Q: What is the target, and where does the binder sit?

A: It is a lipocalin family protein from a Candidatus Sericytochromatia bacterium. The binder, a nanobody, sits against several strands, a nearby helix and an aromatic-rich loop. All structures and binding effects here are model predictions, and experiments might show otherwise.

Q: The target sequence is: MLFLSALSCLSLSACAPGPVLPELNVVPSVEIERFLGTWYEVGGIPTPEQNGCIGTTATYSLRDNGDIDVLNQCFLDAAGTRTQQARGRAFVPDPEQPTRLKVEFFWPFAGDYQIMALADDYSSAMIGNPQRRYLWILSREATLPEERYQELVELAVGQGYDADKIQRTPALASN

The starting nanobody is: DVQLVESGGGLVQPGGSLRLSCAASESIFDIYYMAWYRQGPGEQRELVAVIAYDGRTNYADSVKGRFTISRDNAKNMVYLLMSNLRPEDTAVYYCNRPWDGPWGQGTQVTVSS

Predicted complex (target, then binder):
């Protein structure tokens, strides 16, 4: 789930470039049609736009021009009575790098969407950015087995993510 | 779907002010980004200002300090207060929910002596 970080850079001081980091390791390919549909965010490093979000999801579908329609949604209360949403598009700027996408929520600003991990059965995925400022751990189910979650966290840390910033995504309350 | 109607444009002298309004047909409370764009004669459409649900804003460098975007979710309104207008601000101004619907007709702002 990617909200564009353009708003988090309201001044040049706040947007100063971070240290130069190696490229993220990404999976070599993705079958887009299998990636479509709804993913639950189960953890990661939230963007400022995700403040207060509970039960966060991303839903992907195809647009007529071949881009991916992105609908990010969450709830602002544990009972799930107040919603928040952002719609955007995702696209592949370099066809030879099909798992390094861009996501655009308001033109002309786009953020990075780099698929760092993807289960063979498309049951889980992990998405990051080159600066290691955002991370999304995604699952087809609202939960993810603990062993798999920890495997993805270790993979992210091994690529330079700060383990202390990785949080569980708050879930909707059970009734 | 939410429909957006822009208004408040007009003819104004340099140094003048205008307030543009954007009326939404339904609640905009759950729409995270709302934005104003503009398109001058023979120019590409450009971002003017954006406001997030949490009130954070961003502005094009050309209007920073002179324009203020705001939103009123209870009234289903988005505003652009334009001050110290210049001839280069002449354009059709569009309110937009990015990626979530077609562009409206916009409202013409003309800054001329």
């Amino acid at each position: 789930m990617l909200f564009l970080s353009a708003l988090s850079c309201l001044s040049l001081s706040a947007c100063a470039p971070g240290p130069v980091l190696p490229e993220l390791n990404v999976v070599p390919s993705v079958e887009i049609e299998r990636f479509l549909g709804t993913w639950y965010e189960v953890g990661g490093i939230p963007t400022p736009e995700q403040n207060g979000c509970i039960g966060t999801t991303a839903t992907y579908s195809l647009r007529d021009n071949g881009d991916i329609d992105v609908l990010n949604q969450c709830f602002l209360d544990a009972a799930g009575t107040r919603t928040q949403q952002a719609r955007g598009r995702a696209f592949v700027p370099d066809p030879e790098q099909p798992t390094r996408l861009k996501v655009e929520f308001f033109w002309p600003f786009a953020g990075d969407y780099q698929i760092m991990a993807l289960a063979d059965d498309y049951s889980s995925a992990m998405i990051g950015n080159p600066q290691r400022r955002y991370l999304w751990i995604l699952s087809r189910e609202a939960t993810l087995p603990e062993e798999r979650y920890q495997e993805l966290v270790e993979l992210a840390v091994g690529q330079g993510y700060d383990a202390d910033k990785i949080q569980r995504t708050p879930a909707l309350a059970s009734n | 779907d939410v429909q957006l109607v822009e208004s408040g444009g007009g003819l104004v002298q340099p140094g003048g002010s205008l307030r543009l309004s954007c009326a939404a047909s339904e609640s905009i409370f759950d729409i995270y980004y709302m934005a104003w764009y503009r398109q001058g004669p023979g120019e590409q459409r450009e971002l003017v200002a954006v406001i997030a649900y949490d009130g954070r804003t961003n502005y094009a460098d050309s209007v920073k300090g002179r324009f203020t975007i705001s939103r009123d979710n209870a009234k289903n309104m988005v505003y652009l207060l334009m001050s110290n207008l210049r001839p280069e601000d002449t354009a059709v101004y569009y309110c937009n929910r990015p990626w979530d619907g077609p562009w409206g007709q916009g409202t013409q702002v003309t800054v001329s002596s």

How do they meet?

A: With residues numbered sequentially along each chain, not by an antibody scheme, the binder's CDR1 pairs backbone to backbone with target Gln85. Its CDR2 reaches target Glu49 and Gln84, its CDR3 lies over target Arg87 and Glu104, and its framework touches the loop around target Trp107.

Q: Is swapping binder Asp30 to Ser likely to strengthen binding?

A: No, it probably weakens it greatly. Asp30 hydrogen-bonds to target Thr83 and pairs with the backbone of target Gln85. The variant has no reliable pose, so the cause is unclear.

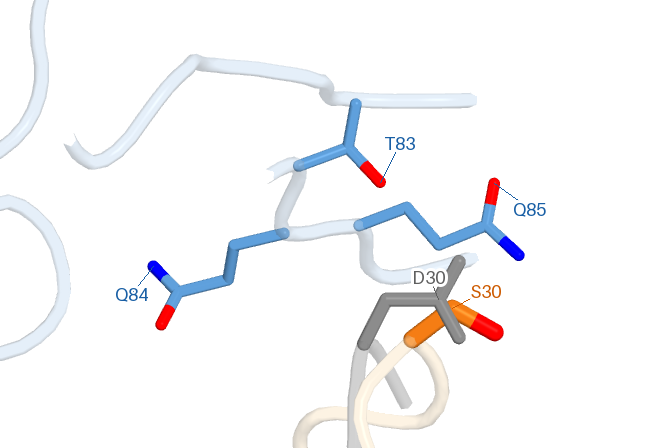
Asp30 to Ser, overlaid on the earlier pose near target Thr83 and Gln85, with the old side chain gray, the new orange and the target blue. The close-ups each come from a single predicted structure, whose polar contacts are dashed; the text counts only contacts that most of the models share.

Q: Does binder Tyr32 to Pro loosen the predicted hold?

A: Yes, severely, leaving no dependable placement. Tyr32 rests against target Phe3, Glu49 and Gln84 and shares a backbone hydrogen bond with target Gln85. Proline lacks both the aromatic ring and a backbone NH, so it may disrupt packing and pairing together.

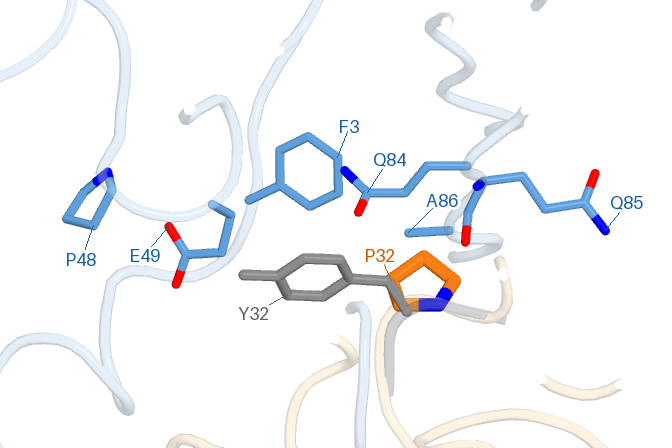
Tyr32 to Pro, overlaid on the earlier pose near target Glu49, Gln84 and Gln85.

Q: Is binder Tyr32 to Ser a downgrade from the current lead?

A: Yes, a large predicted downgrade, again without a trustworthy pose. Serine can still pair through its backbone, which suggests that the tyrosine side chain itself matters.

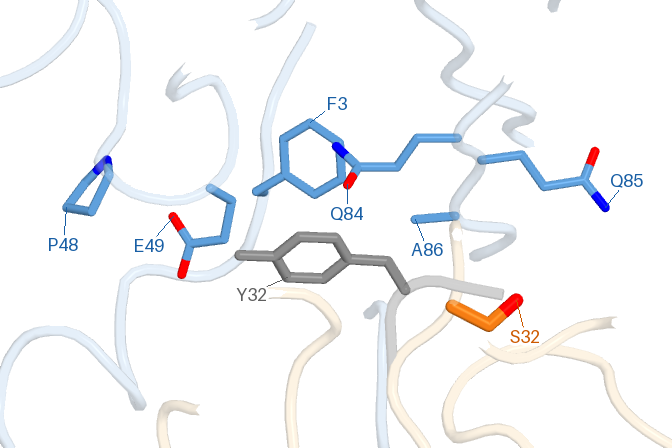
Tyr32 to Ser, overlaid on the earlier pose near target Phe3, Glu49 and Gln84.

Q: Are binder Tyr32 to Pro and Trp99 to Arg together likely to strengthen binding?

A: No, they probably weaken it sharply, and the placement becomes uncertain. Trp99 covers target Arg87, Gly88, Arg89, Glu104 and Phe105, where another positive charge might be unwelcome. But the proline is damaging alone, so arginine's effect is unknown.

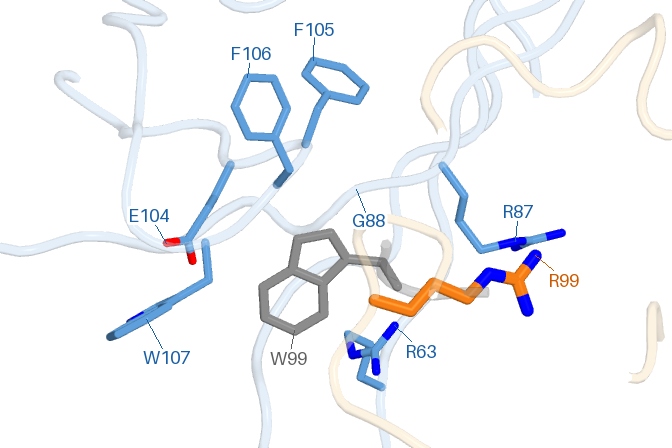
Trp99 to Arg, overlaid on the earlier pose near target Arg87 and Glu104.

Q: Do binder Tyr53 to Arg and Trp99 to Tyr reduce the hold?

A: No, the predicted hold becomes firmer, and this variant is now the current lead. Tyr53 lies against target Leu76 and Gln84 and hydrogen-bonds to target Arg82, whereas Arg53 simply hydrogen-bonds to Gln84. Tyr99 covers the same patch as tryptophan, bonds to target Glu104 and adds a backbone hydrogen bond to target Arg63.

The pose also shifts: binder Leu47 trades target Phe106 and Phe109 for Trp107, and binder Arg56 settles against target Phe106. Neither swap can be credited alone.

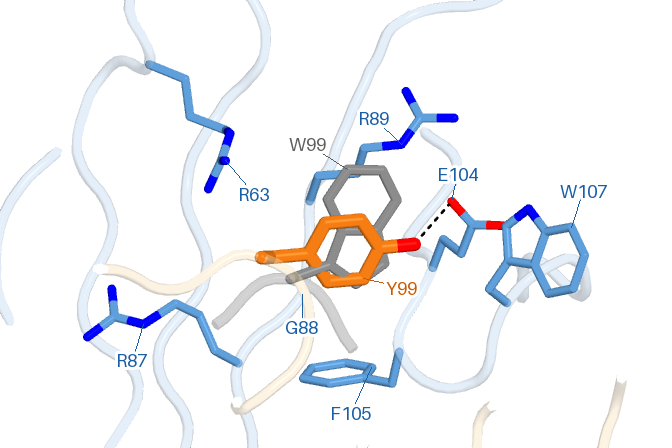
Trp99 to Tyr, with target Arg63, Arg87, Arg89 and Glu104.

Q: Is the variant with binder Ile31 to Val and Tyr32 to His a downgrade?

A: Yes, a steep one is predicted, with no reliable pose. Ile31 only grazes target Gln85, while Tyr32 lies against target Glu49 and Gln84. The smaller, more polar histidine is the likelier culprit, though the swaps are not separated.

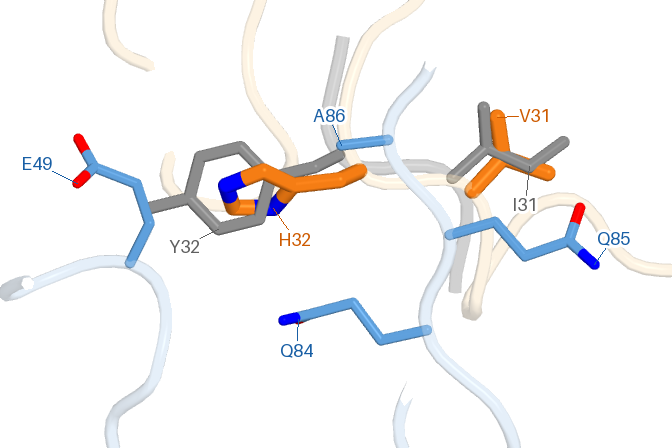
Ile31 to Val and Tyr32 to His, with target Glu49, Gln84 and Gln85.

Q: Are binder Asp30 to Glu and Tyr32 to Glu likely to improve binding?

A: No, it probably becomes far weaker, and no convincing arrangement emerges. In the current lead, Asp30 forms a salt bridge with target Arg82, which a longer side chain might disturb. Glu32 would replace a ring with a negative charge beside target Glu49, plausibly causing repulsion.

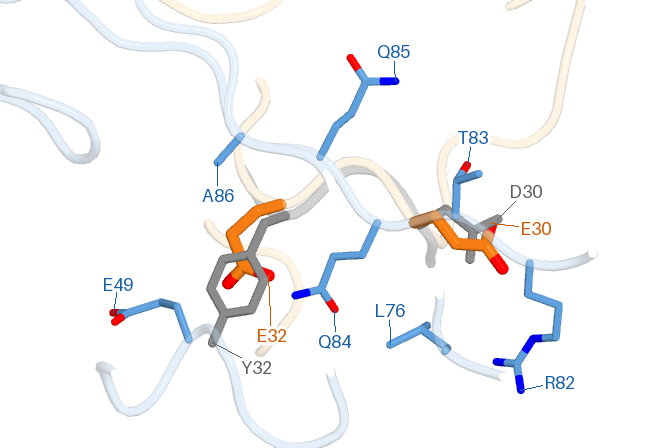
Asp30 to Glu and Tyr32 to Glu, with target Glu49, Arg82 and Gln85.

Q: Does binder Tyr32 to Trp weaken the grip?

A: Yes, the predicted grip is reduced. Tryptophan keeps the packing against target Glu49 and Gln84 and the backbone bond to target Gln85, so the contacts do not explain the loss. A large ring may preserve the pose, with tyrosine fitting better.

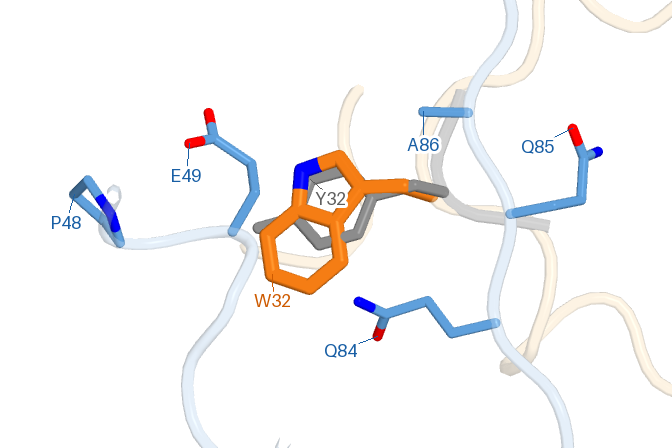
Tyr32 to Trp, with target Glu49, Gln84 and Gln85.

Q: Should binder Tyr59 to Asp with Arg97 to Tyr count as a downgrade?

A: No, it is essentially a lateral move in the predictions, and the current lead stays. Before and after, these positions just brush target Trp107 and Gln85 respectively, which may explain their tolerance. Binder Asp30 gains a hydrogen bond to target Thr83 without evident benefit.

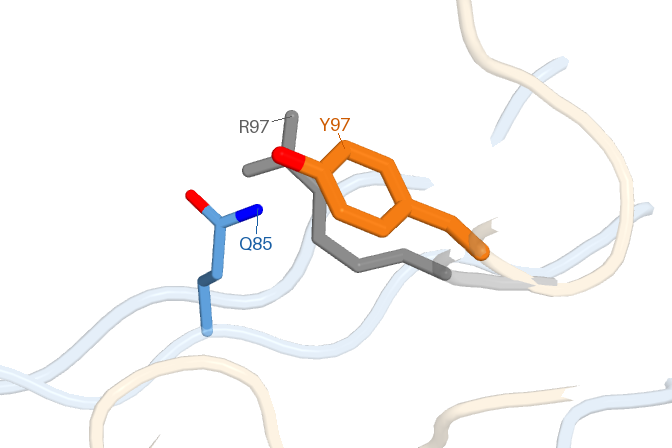
Arg97 to Tyr, with target Gln85.

Q: Are binder Ala52 to Leu and Tyr99 to Glu likely to tighten binding?

A: No, they probably weaken it drastically, with no credible pose. Ala52 scarcely reaches target Phe106, and leucine might crowd that spot. Glu99 gives up the ring's broad packing and would bring a negative charge near target Glu104. Either could be responsible.

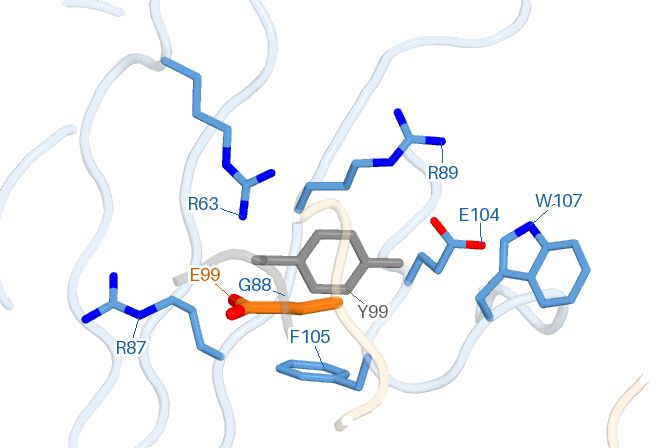
Tyr99 to Glu, with target Arg87, Arg89 and Glu104.

Q: Does binder Tyr99 to His alone reduce the hold?

A: Yes, the modelled hold is reduced. Histidine covers the same patch but loses the bond to target Arg63 and bonds to the backbone of target Glu104. Binder Arg56 also leaves target Phe106. Tyrosine's longer reach and hydroxyl seem to suit this polar surface better.

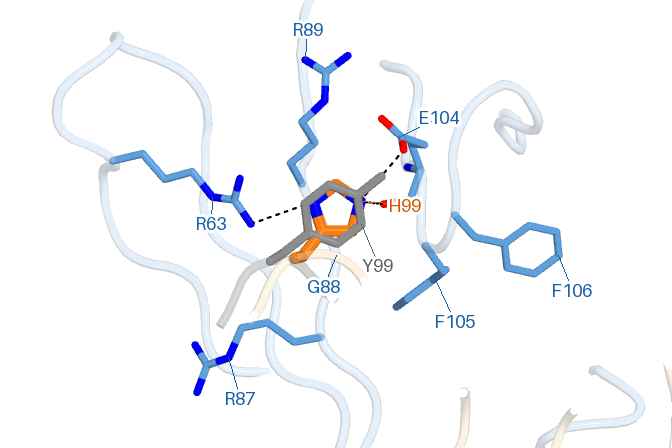
Tyr99 to His, with target Arg63, Arg87 and Glu104.

Q: Is binder Tyr32 to Asn with Asp100 to Arg a step down?

A: Yes, a large predicted step down, without a dependable placement. Asn32 removes the ring beside target Glu49 and Gln84. Asp100 forms a salt bridge with target Arg87, and arginine would put like charges together. Both changes may contribute.

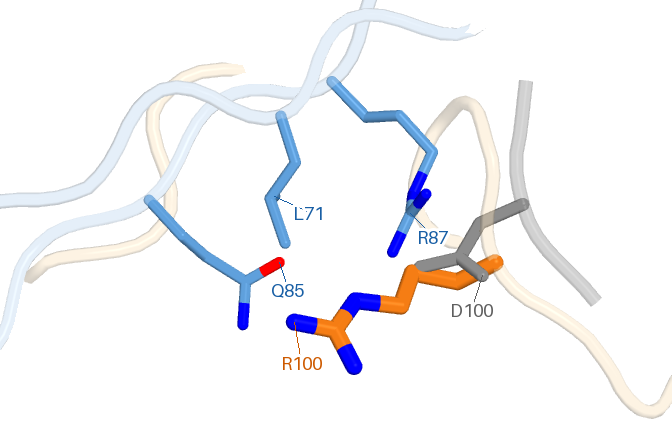
Asp100 to Arg, overlaid on the earlier pose near target Gln85 and Arg87.

Q: Are binder Tyr33 to Gly and Asp100 to Glu likely to strengthen binding?

A: No, they probably weaken it greatly, leaving the pose uncertain. Tyr33 hydrogen-bonds to target Glu49 and nestles against target Ala86, Phe105 and Phe106, and glycine has no side chain for either job. Glu100 keeps the charge facing target Arg87, so glycine seems the likelier cause.

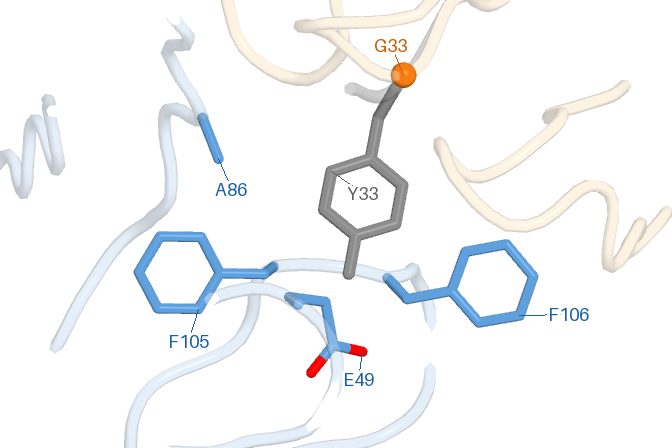
Tyr33 to Gly, overlaid on the earlier pose near target Glu49, Phe105 and Phe106.

Q: Does binder Asp30 to Ser, applied to the current lead, loosen the hold?

A: No, the predicted hold becomes firmer, and this variant takes over as the current lead. Serine keeps the backbone bond to target Gln85 but gives up the salt bridge with target Arg82 and the packing on target Thr83, so the contacts do not explain the gain. The same swap fares very badly in the starting design, so its effect apparently depends on Arg53, Tyr99 or the shifted pose.

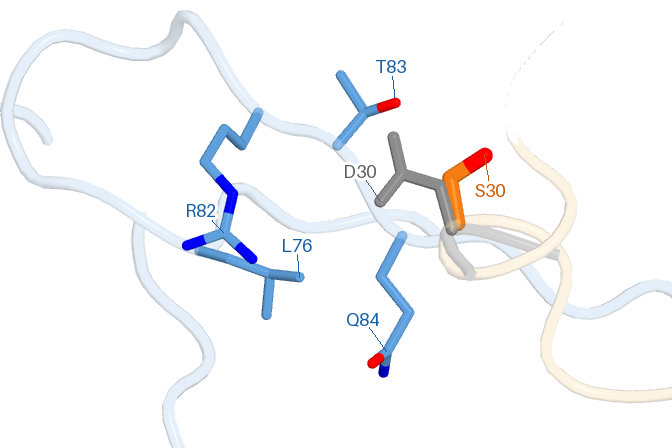
Asp30 to Ser, with target Arg82, Thr83 and Gln84.

Q: Is binder Asn58 to Thr with Asp100 to Met a downgrade?

A: Yes, a major predicted downgrade, with no reliable pose. Asn58 hydrogen-bonds to the backbone of target Trp107, which the shorter threonine may not reach. Uncharged methionine cannot keep the salt bridge with target Arg87. Their separate effects are unknown.

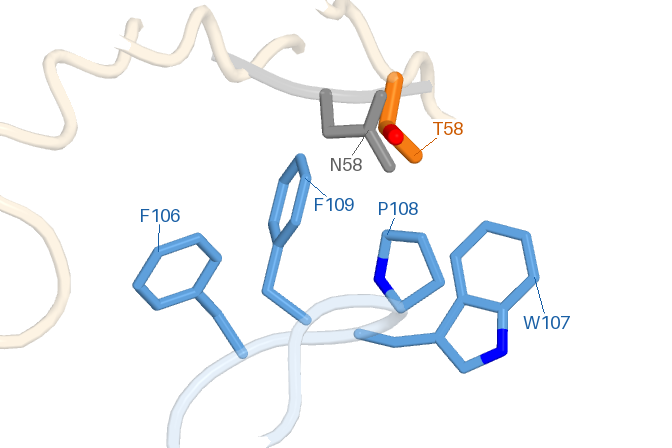
Asn58 to Thr, with target Phe106, Trp107 and Pro108.

Q: Are binder Phe29 to Tyr and Ser30 to His likely to strengthen binding?

A: No, they probably weaken it. Tyr29 rests on target Leu76 as phenylalanine does, while His30 keeps the backbone bond to target Gln85 and adds packing on target Thr83. The contacts offer no clear reason for the decline.

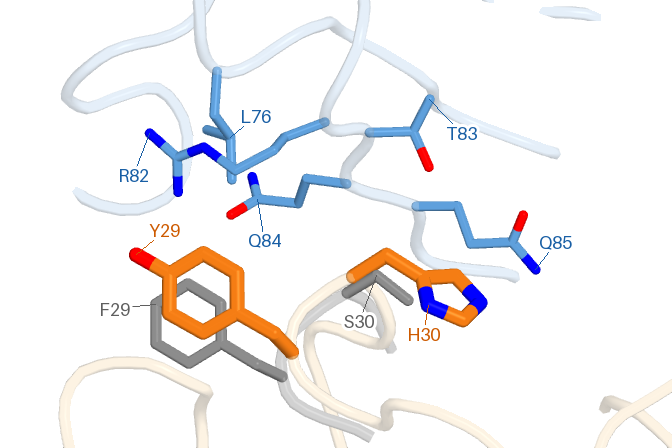
Phe29 to Tyr and Ser30 to His, with target Leu76, Thr83 and Gln85.

Q: Which design is best overall?

A: The one carrying Asp30 to Ser, Tyr53 to Arg and Trp99 to Tyr. It is predicted to bind far better than the start, with moderate confidence in its interface.

Its sequence is: DVQLVESGGGLVQPGGSLRLSCAASESIFSIYYMAWYRQGPGEQRELVAVIARDGRTNYADSVKGRFTISRDNAKNMVYLLMSNLRPEDTAVYYCNRPYDGPWGQGTQVTVSS

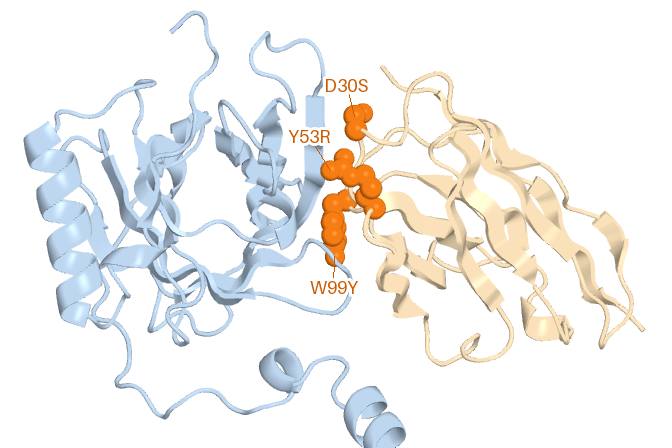
The final complex, with the target pale blue, the binder pale orange and the changed side chains as orange spheres.

Q: What does this target want from a binder?

A: The predictions favor backbone pairing with target Gln85 through binder positions 30 and 32, and three binder tyrosines: Tyr32 against target Glu49 and Gln84, Tyr33 against target Phe105 and Phe106, and Tyr99 across target Arg87 and Glu104. Serine is preferred at binder position 30, but only with Arg53 and Tyr99 in place.

Around these, the favored design pairs binder Asp100 with target Arg87 and binder Arg56 with target Glu49, and hydrogen-bonds binder Arg53 to target Gln84 and binder Asn58 to target Trp107. No single swap isolates these contacts.

The predictions argue against replacing Tyr32, even with tryptophan, and against histidine at position 99. Less directly, they discourage stripping the ring from Tyr33 or changing Asp100.